Interviewer: What is the target, and where does the binder sit?

Designer: It is an Actinomycetota YncE family protein, possibly just one domain. The site is an exposed strand edge near the start of the chain, with neighbouring strands and loops.

Interviewer: The target sequence is: MGDTKVAVVSLEDYSVRWLEGVGLGPRHVVLSPDGRWLYSTNNKGGTVSKVDTTTGEVVADVSTGSQPRSMDISTDGTALYVVNYGSDSMTKLATDGMRELDEVPTGANPIGISYDDSTGRVWVASYAGTIDVYDEVI

The starting 66-residue minibinder is: QHLVIPLGKGTARYLTEAGIVEVLKKYPLTEKQREQAIKVVEQLIRDFLEESDDEDDLLFIVIVKN

Here is the predicted structure of the unmutated complex.
């Protein structure tokens, strides 16, 4: 399993900030709508990290399941949806405090996820060839 | 106000200046900003390809306005 590096480039001064937590083995990265927060799935650790993009500080690192991979964030930035490839599940996290809100089973080896703002639904594609659809309750 | 460019080594080897321009079109950049961003991104890609010794290595370039 290879290394991952994350470079944050500022458009104000074109400086590059390397996120020092990159040794976590990220497989997917998303940003909050305002660009302040970066979230990474850390496949080796079974966690998701929350990083402050202005300081480079890892402010949270929480467990989700085995081999988290794809992740998406709600349009308002309040929820993360993480697929756990190794444990055949999807975890919903609140971004405030990085708390688990729900965990539901998926098809085998989920690899893709998409939050659909227009319907409030989450779509999960699994390697086994299934697509699961989850209604956003909250 | 932000952009994430995920790069594996395969993608990084074949990404041209024109390809970087296409990715950066997602941002409403001035010409000066675009020129500077291209230079930074190209350098990050060159450094990644020179320093990386594992085909599974990944680089995420995150472009933020603040």
């Amino acid at each position: 399993m290879g290394d991952t590096k994350v470079a944050v480039v500022s458009l104000e001064d074109y400086s590059v900030r390397w996120l020092e937590g990159v040794g976590l083995g990220p497989r997917h990265v998303v940003l909050s709508p305002d660009g302040r927060w970066l979230y990474s799935t850390n496949n080796k650790g079974g966690t998701v990290s929350k990083v402050d993009t202005t300081t480079g500080e890892v402010v949270a690192d929480v467990s989700t399941g085995s081999q988290p991979r794809s992740m998406d964030i709600s349009t308002d930035g309040t929820a993360l949806y993480v697929v756990n490839y190794g444990s055949d599940s999807m975890t919903k996290l609140a971004t405030d405090g990085m708390r688990e809100l729900d965990e539901v089973p998926t098809g085998a080896n989920p690899i893709g996820i998409s939050y659909d703002d227009s319907t409030g639904r989450v779509w999960v594609a699994s390697y086994a060839g299934t697509i699961d659809v989850y209604d956003e309750v909250i | 106000q932000h952009l994430v460019i995920p790069l594996g080594k395969g993608t990084a080897r074949y990404l041209t200046e024109a390809g970087i321009v296409e990715v950066l079109k997602k941002y409403p950049l001035t010409e000066k900003q675009r020129e500077q961003a291209i230079k930074v991104v190209e350098q990050l890609i060159r450094d990644f390809l020179e320093e990386s010794d594992d085909e599974d290595d990944l680089l995420f370039i995150v472009i933020v306005k603040n």

How do they meet?

Designer: The binder's second strand, residues 58 to 64, pairs with the target backbone from Asp3 to Leu11. Its third helix lies against target Val9, Tyr14, Val16 and Trp18. Nothing is measured in a lab: structures and outcomes alike are computed predictions. Each step alters the template, the best binder so far.

Interviewer: We begin with Leu29Met and Asp56His. Binder Leu29 rests on target Leu11, and Asp56 grazes target Gly2 and Asp3.

Designer: The pair is predicted to be tolerated, and the template stays. Met29 keeps a hydrophobic contact with Leu11, and His56 remains peripheral, probably explaining the indifference.

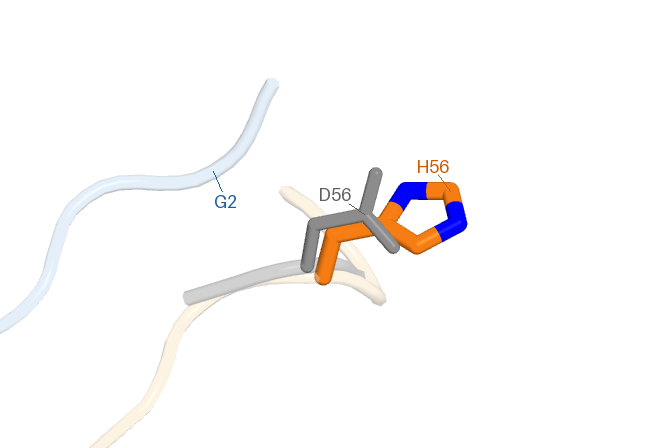
Asp56His near target Gly2, with the old side chain gray, the new one orange and target residues blue. Each close-up shows one of several predicted models, with close polar atoms joined by dashes; the text counts only contacts that most of the models share.

Interviewer: What about Leu3Met with Leu58Asn? Leu3 brushes target Leu31, while Leu58 packs against target Thr4 and makes backbone hydrogen bonds to Asp3 and Lys5.

Designer: Predicted binding hardly moves, so neither is kept. Met3 still only brushes Leu31. Asn58 loses the Thr4 packing but retains the backbone bonds, which may matter more.

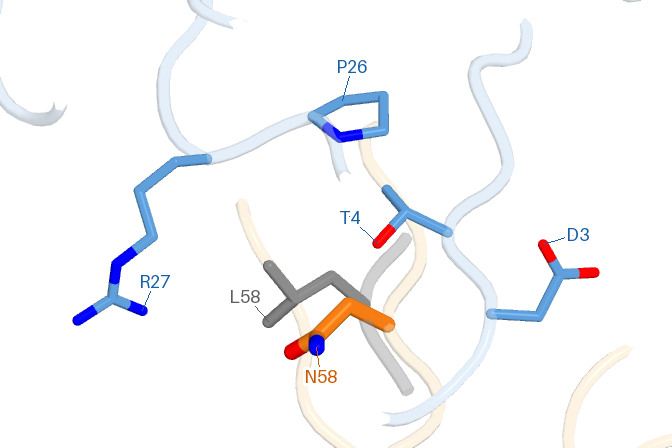
Leu58Asn beside target Asp3, Thr4, Pro26 and Arg27.

Interviewer: And Gln33Glu with Phe60Asn? Gln33 lies against target Tyr14. Phe60 contacts target Thr4, Val6 and Val29, its backbone pairing with Lys5 and Ala7.

Designer: This is predicted to be severely damaging, with no reliable pose. Small, polar asparagine probably cannot cover that hydrophobic patch, though the new charge at 33 may contribute.

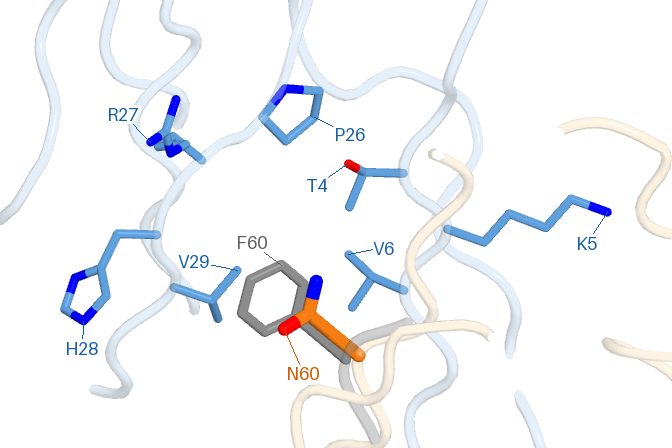
Phe60Asn among target Thr4, Val6, His28 and Val29.

Interviewer: Asp57Ile changes a loop residue that touches target Asp3 and hydrogen-bonds to its backbone.

Designer: Binding is predicted to stay about level, leaving the template unchanged. Ile57 touches Asp3 without the hydrogen bond, and binder Leu58 shifts a backbone bond from target Asp3 to Thr4. This end of the pairing seems adaptable.

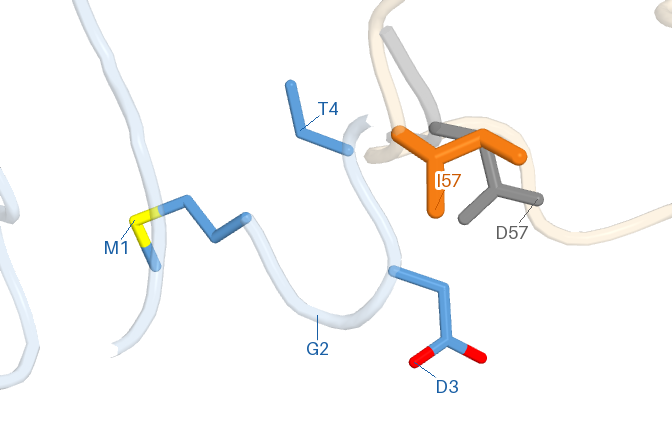
Asp57Ile near target Met1, Gly2, Asp3 and Thr4.

Interviewer: What does Gln33Gly do, at the helix position against target Tyr14?

Designer: The variant is predicted to bind far more weakly, and its placement is uncertain. Glycine has no side chain to pack and tends to destabilize helices; either could be responsible.

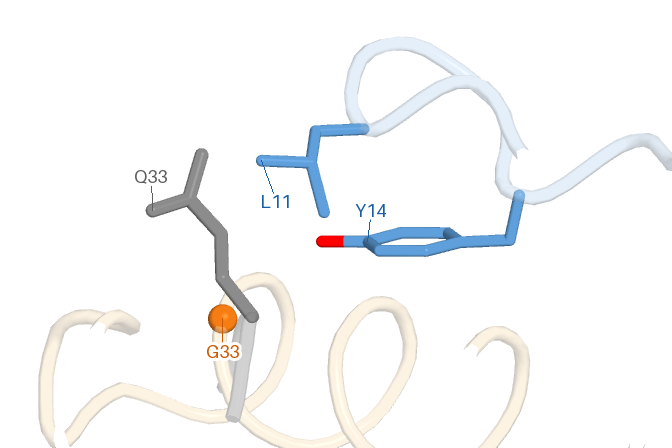
Gln33Gly laid onto the template's pose, beside target Leu11 and Tyr14.

Interviewer: Take Leu59Glu with Phe60Ile. Leu59 packs against target Lys5 and Trp18, and Phe60 covers the patch around target Val6.

Designer: Together they are predicted to be highly damaging, and no convincing complex emerges. Glutamate may bury a charge beside Trp18, and isoleucine may underfill the ring's space. Their effects cannot be separated.

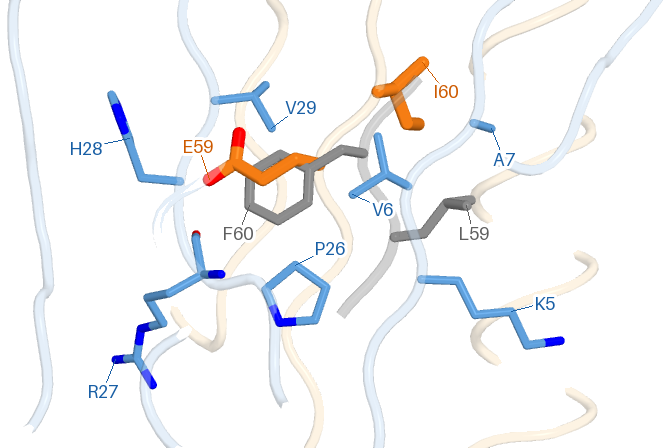
Phe60Ile and Leu59Glu with target Lys5, Val6, Ala7 and Val29.

Interviewer: Now Phe60Asn, at that same patch, comes with His2Glu. His2 touches target Leu31, Pro33 and Gly35 and hydrogen-bonds to the Ser32 backbone.

Designer: Much weaker binding is predicted, without a dependable pose. Both pairs containing Asn60 fare badly, which casts suspicion on it without clearing Glu2.

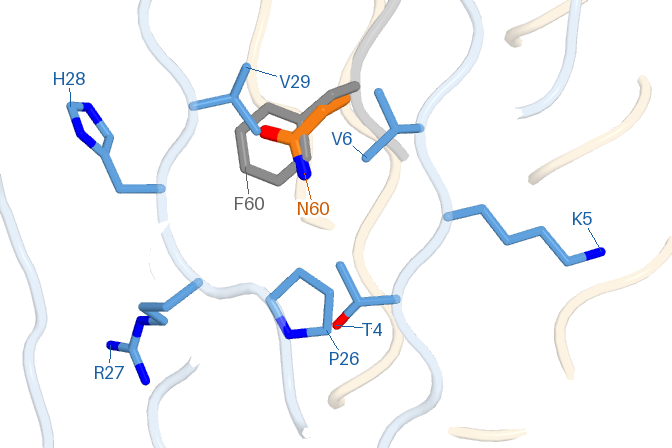
Phe60Asn with target Thr4, Lys5, Val6 and Val29.

Interviewer: How about His2Phe with Leu29Met, changing the contacts with target loop residues around Pro33 and with target Leu11?

Designer: They are predicted to be tolerated and are not adopted. Phe2 rests on target Leu31 and Pro33, and Met29 on Leu11. The Ser32 hydrogen bond disappears, so it seems dispensable.

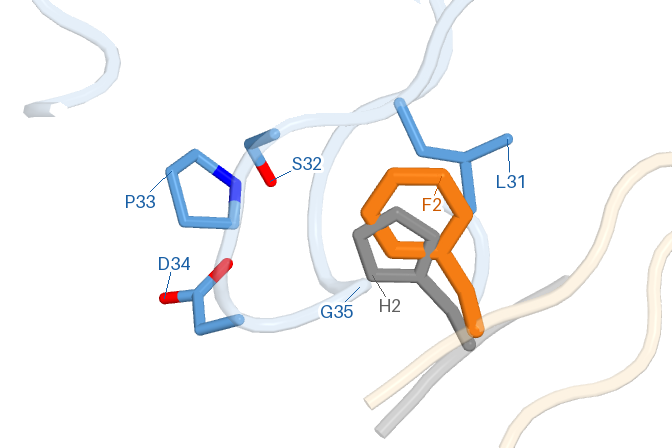
His2Phe beside target Leu31, Ser32, Pro33 and Gly35.

Interviewer: Consider Leu59Phe with Asn66Gln. Leu59 sits on target Lys5 and Trp18, while Asn66 skims target Ser10, Glu12 and Thr54.

Designer: This design is predicted to bind more tightly and becomes the template. Phe59 keeps leucine's contacts and reaches target Ala7. Gln66 makes a backbone hydrogen bond to target Ser10, hydrogen-bonds to Thr53 and touches Thr54. Binder His2 also shifts toward target Asp34. The larger ring and the longer amide could each help.

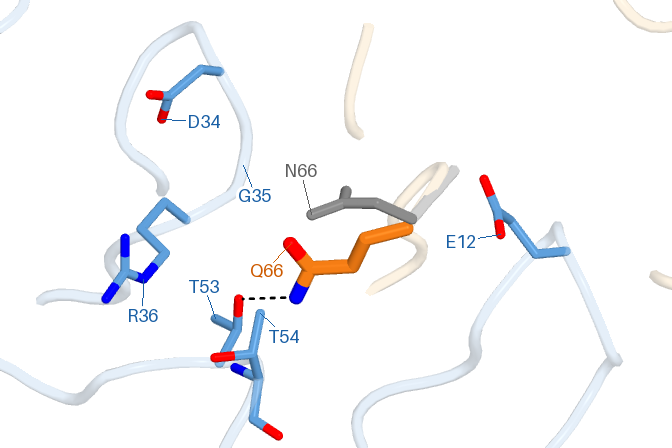
Asn66Gln near target Glu12, Gly35, Thr53 and Thr54.

Interviewer: What of Leu44Val with Leu58Ile? Leu44, in the helix, contacts target Val16 and Trp18; Leu58 pairs with the target strand and touches Thr4.

Designer: Predicted binding is weaker, so both are dropped. Each new residue keeps its predecessor's partners, although binder His2 loses its hold on target Asp34 and Gly35. The contacts give no clear cause, but valine's poorer fit to helices might contribute.

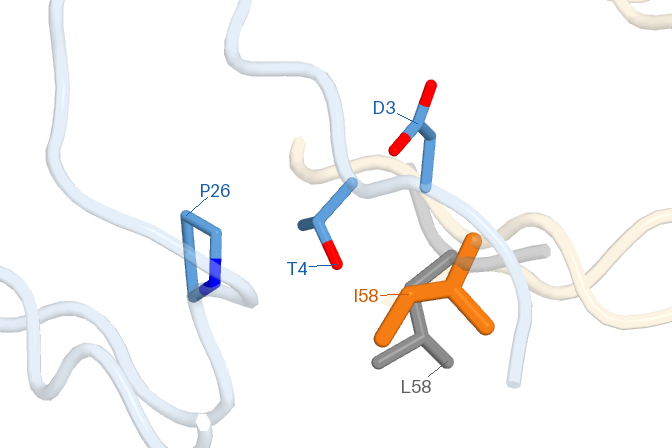
Leu58Ile beside target Asp3, Thr4 and Pro26.

Interviewer: Then Leu58Asp with Phe59Leu? Leu58 touches target Thr4, and Phe59 spans target Lys5, Ala7 and Trp18.

Designer: The combination is predicted to be damaging, and the template stands. Asp58 keeps the backbone bonds and Thr4 contact, but puts a negative charge near target Asp3. Leu59 no longer reaches Ala7, which binder Leu44 touches instead. Either repulsion or the missing ring could explain the decline.

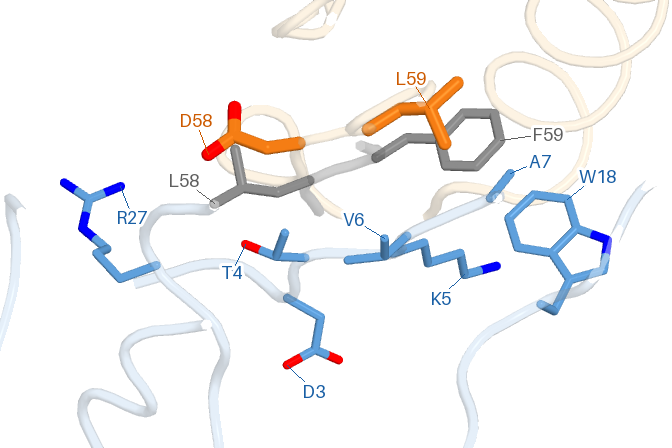
Leu58Asp and Phe59Leu with target Asp3, Thr4, Lys5, Ala7 and Trp18.

Interviewer: Leu3Phe alters a first-strand residue that only grazes target Leu31. What happens?

Designer: It is predicted to be advantageous and joins the template. Phe3 makes hardly any contact itself, but binder Leu58 now meets target Arg27 and binder Ile63 meets target Val9, while His2 loosens. The benefit may be indirect, through the binder's own packing.

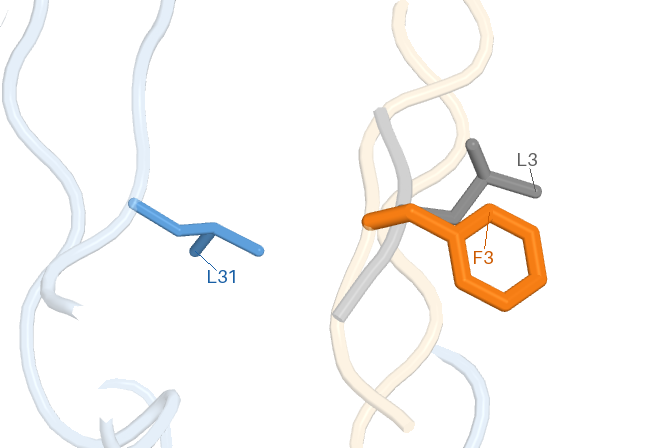
Leu3Phe near target Leu31.

Interviewer: And Ile61Thr, in the pairing strand? Ile61 has only glancing contact with target Ala7 and Val9.

Designer: Far weaker binding is predicted, with no trustworthy pose. Such light contacts don't account for that. Isoleucine may support the strand from within the binder, a role that smaller, polar threonine would fill poorly.

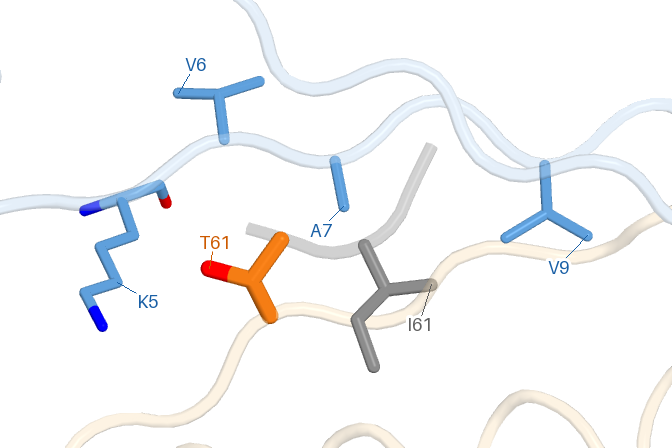
Ile61Thr laid onto the template's pose, near target Lys5, Val6, Ala7 and Val9.

Interviewer: What about Glu51Thr with Val64Ala? Glu51 forms a salt bridge with target Lys5. Val64 packs against target Val8, its backbone pairing with Val9 and Leu11.

Designer: They are predicted to be strongly damaging. Thr51 loses the salt bridge, and Ala64 keeps the backbone bonds but loses Val8. Binder Val62 also loses target Leu38. Backbone pairing alone seems insufficient, though either replacement could dominate.

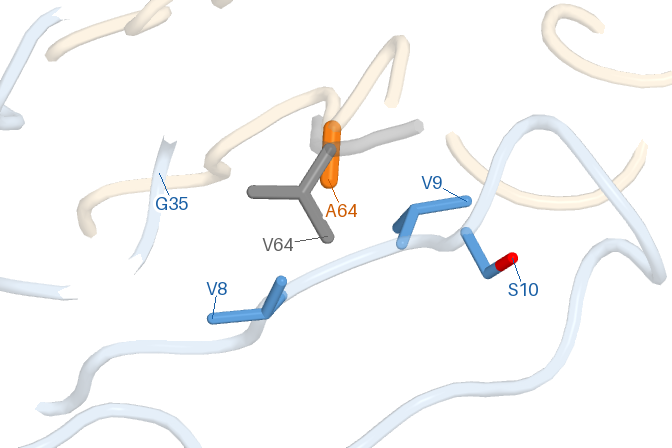
Val64Ala beside target Val8, Val9, Ser10 and Gly35.

Interviewer: Take Phe60Pro. Phe60 now contacts target Thr4, Val6, His28 and Val29, and still pairs with Lys5 and Ala7.

Designer: The prediction is much weaker binding and no settled pose. Proline lacks the backbone hydrogen needed for pairing, and it removes the aromatic ring, so it probably disrupts both roles.

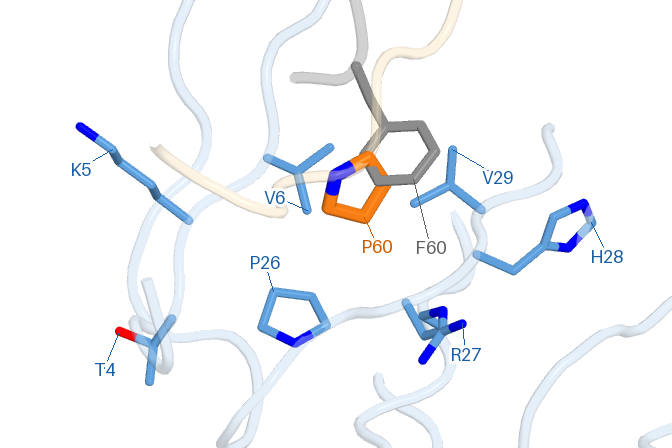
Phe60Pro among target Thr4, Lys5, Val6, His28 and Val29.

Interviewer: How does Val62Met fare? Val62 pairs with target Ala7 and Val9 and nestles among Val8, Leu31 and Leu38.

Designer: It is predicted to be very damaging, leaving the pose uncertain. Methionine is hydrophobic too, but longer and less suited to strands, so this pocket probably selects for shape.

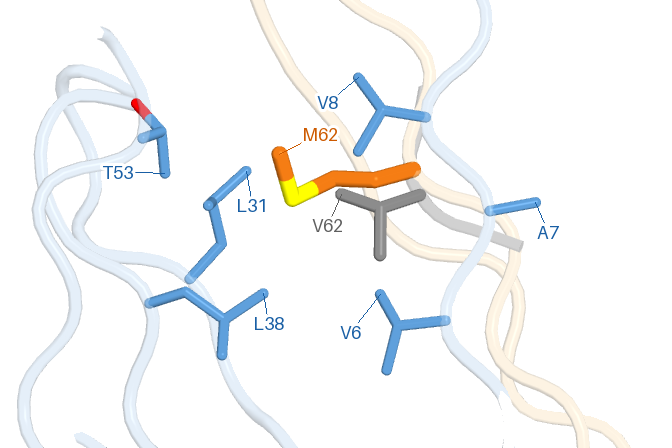
Val62Met among target Val6, Val8, Leu31 and Leu38.

Interviewer: And Asp56Asn, in the loop that skims target Met1, Gly2 and Asp3?

Designer: Predicted binding is essentially unchanged, and Asp56 stays. Asn56 remains peripheral, while binder Lys65 gains backbone pairing with target Glu12. As with histidine, removing this charge seems to matter little.

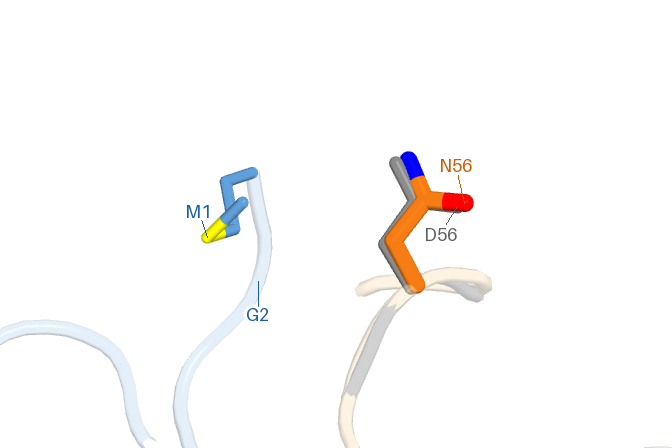
Asp56Asn near target Met1 and Gly2.

Interviewer: What about His2Asn with Gln36Glu? His2 now touches target Asp34 and Gly35, hydrogen-bonding to the Asp34 backbone. Gln36 lies on target Tyr14.

Designer: Tighter binding is predicted, and both enter the template. Asn2 hydrogen-bonds to the target Pro33 backbone and touches Gly35, Glu36 stays on Tyr14, and binder Gln66 loses target Thr54. A compact amide may suit that loop, but the contacts don't reveal which replacement helps.

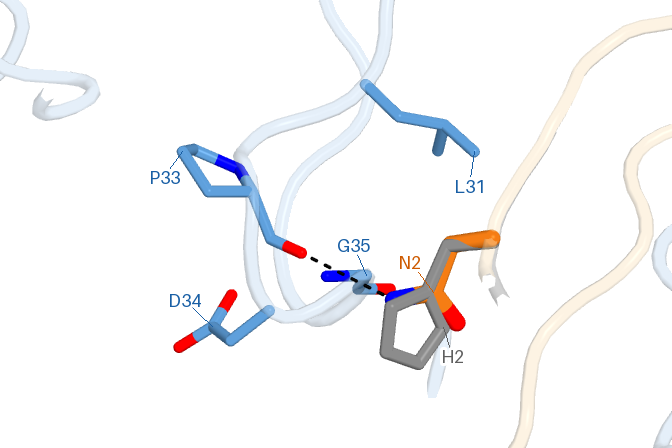
His2Asn beside target Leu31, Pro33, Asp34 and Gly35.

Interviewer: And Lys65Phe? Lys65 now only brushes target Ser10, Leu11 and Glu12.

Designer: It is predicted to be tolerated, without displacing the template. Phe65 packs against Leu11, while binder Val64 trades target Val8 for Leu31 and Gln66 regains target Thr53 and Thr54. Gains and losses may cancel.

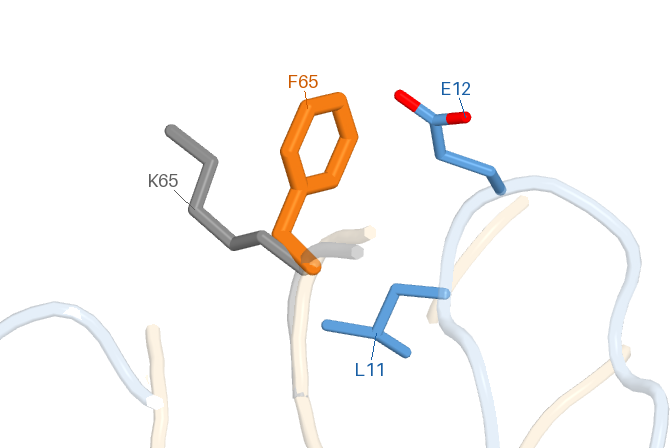
Lys65Phe near target Leu11 and Glu12.

Interviewer: Which design comes out best overall?

Designer: The one carrying His2Asn, Leu3Phe, Gln36Glu, Leu59Phe and Asn66Gln. It is predicted to bind far more tightly than the start, with a confidently modelled interface. Its sequence is: QNFVIPLGKGTARYLTEAGIVEVLKKYPLTEKQREEAIKVVEQLIRDFLEESDDEDDLFFIVIVKQ

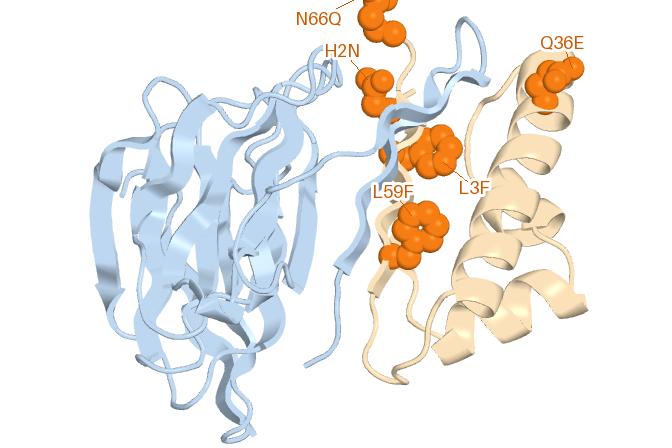
The final complex, with the target pale blue, the binder pale orange and side chains that differ from the start as orange spheres.

Interviewer: What does this target want from a binder?

Designer: The predictions favor a strand paired along target Asp3 to Leu11, with closely fitting hydrophobic side chains. On one face, that means aromatic Phe60 over target Val6 and Val29, compact Val62 against target Val8, Leu31 and Leu38, and probably Val64 on Val8. On the other, it means hydrophobic bulk at 59 against target Trp18, probably best as phenylalanine, and isoleucine at 61. Phe3 appears to help indirectly.

The favored helix keeps Gln33 near target Leu11 and Tyr14, Leu44 on target Val16 and Trp18, and acidic Glu51 beside target Lys5, though only position 33 is tested alone. Asn2, Glu36 and Gln66 are favored only as members of pairs. Binder positions 29, 56, 57 and 65 accept the alternatives tried.

The predictions argue against glycine at 33, proline at 60, threonine at 61 and methionine at 62. With less certainty, they also discourage charge at 58 or 59, smaller side chains at 60 or 64, and giving up the salt bridge to target Lys5.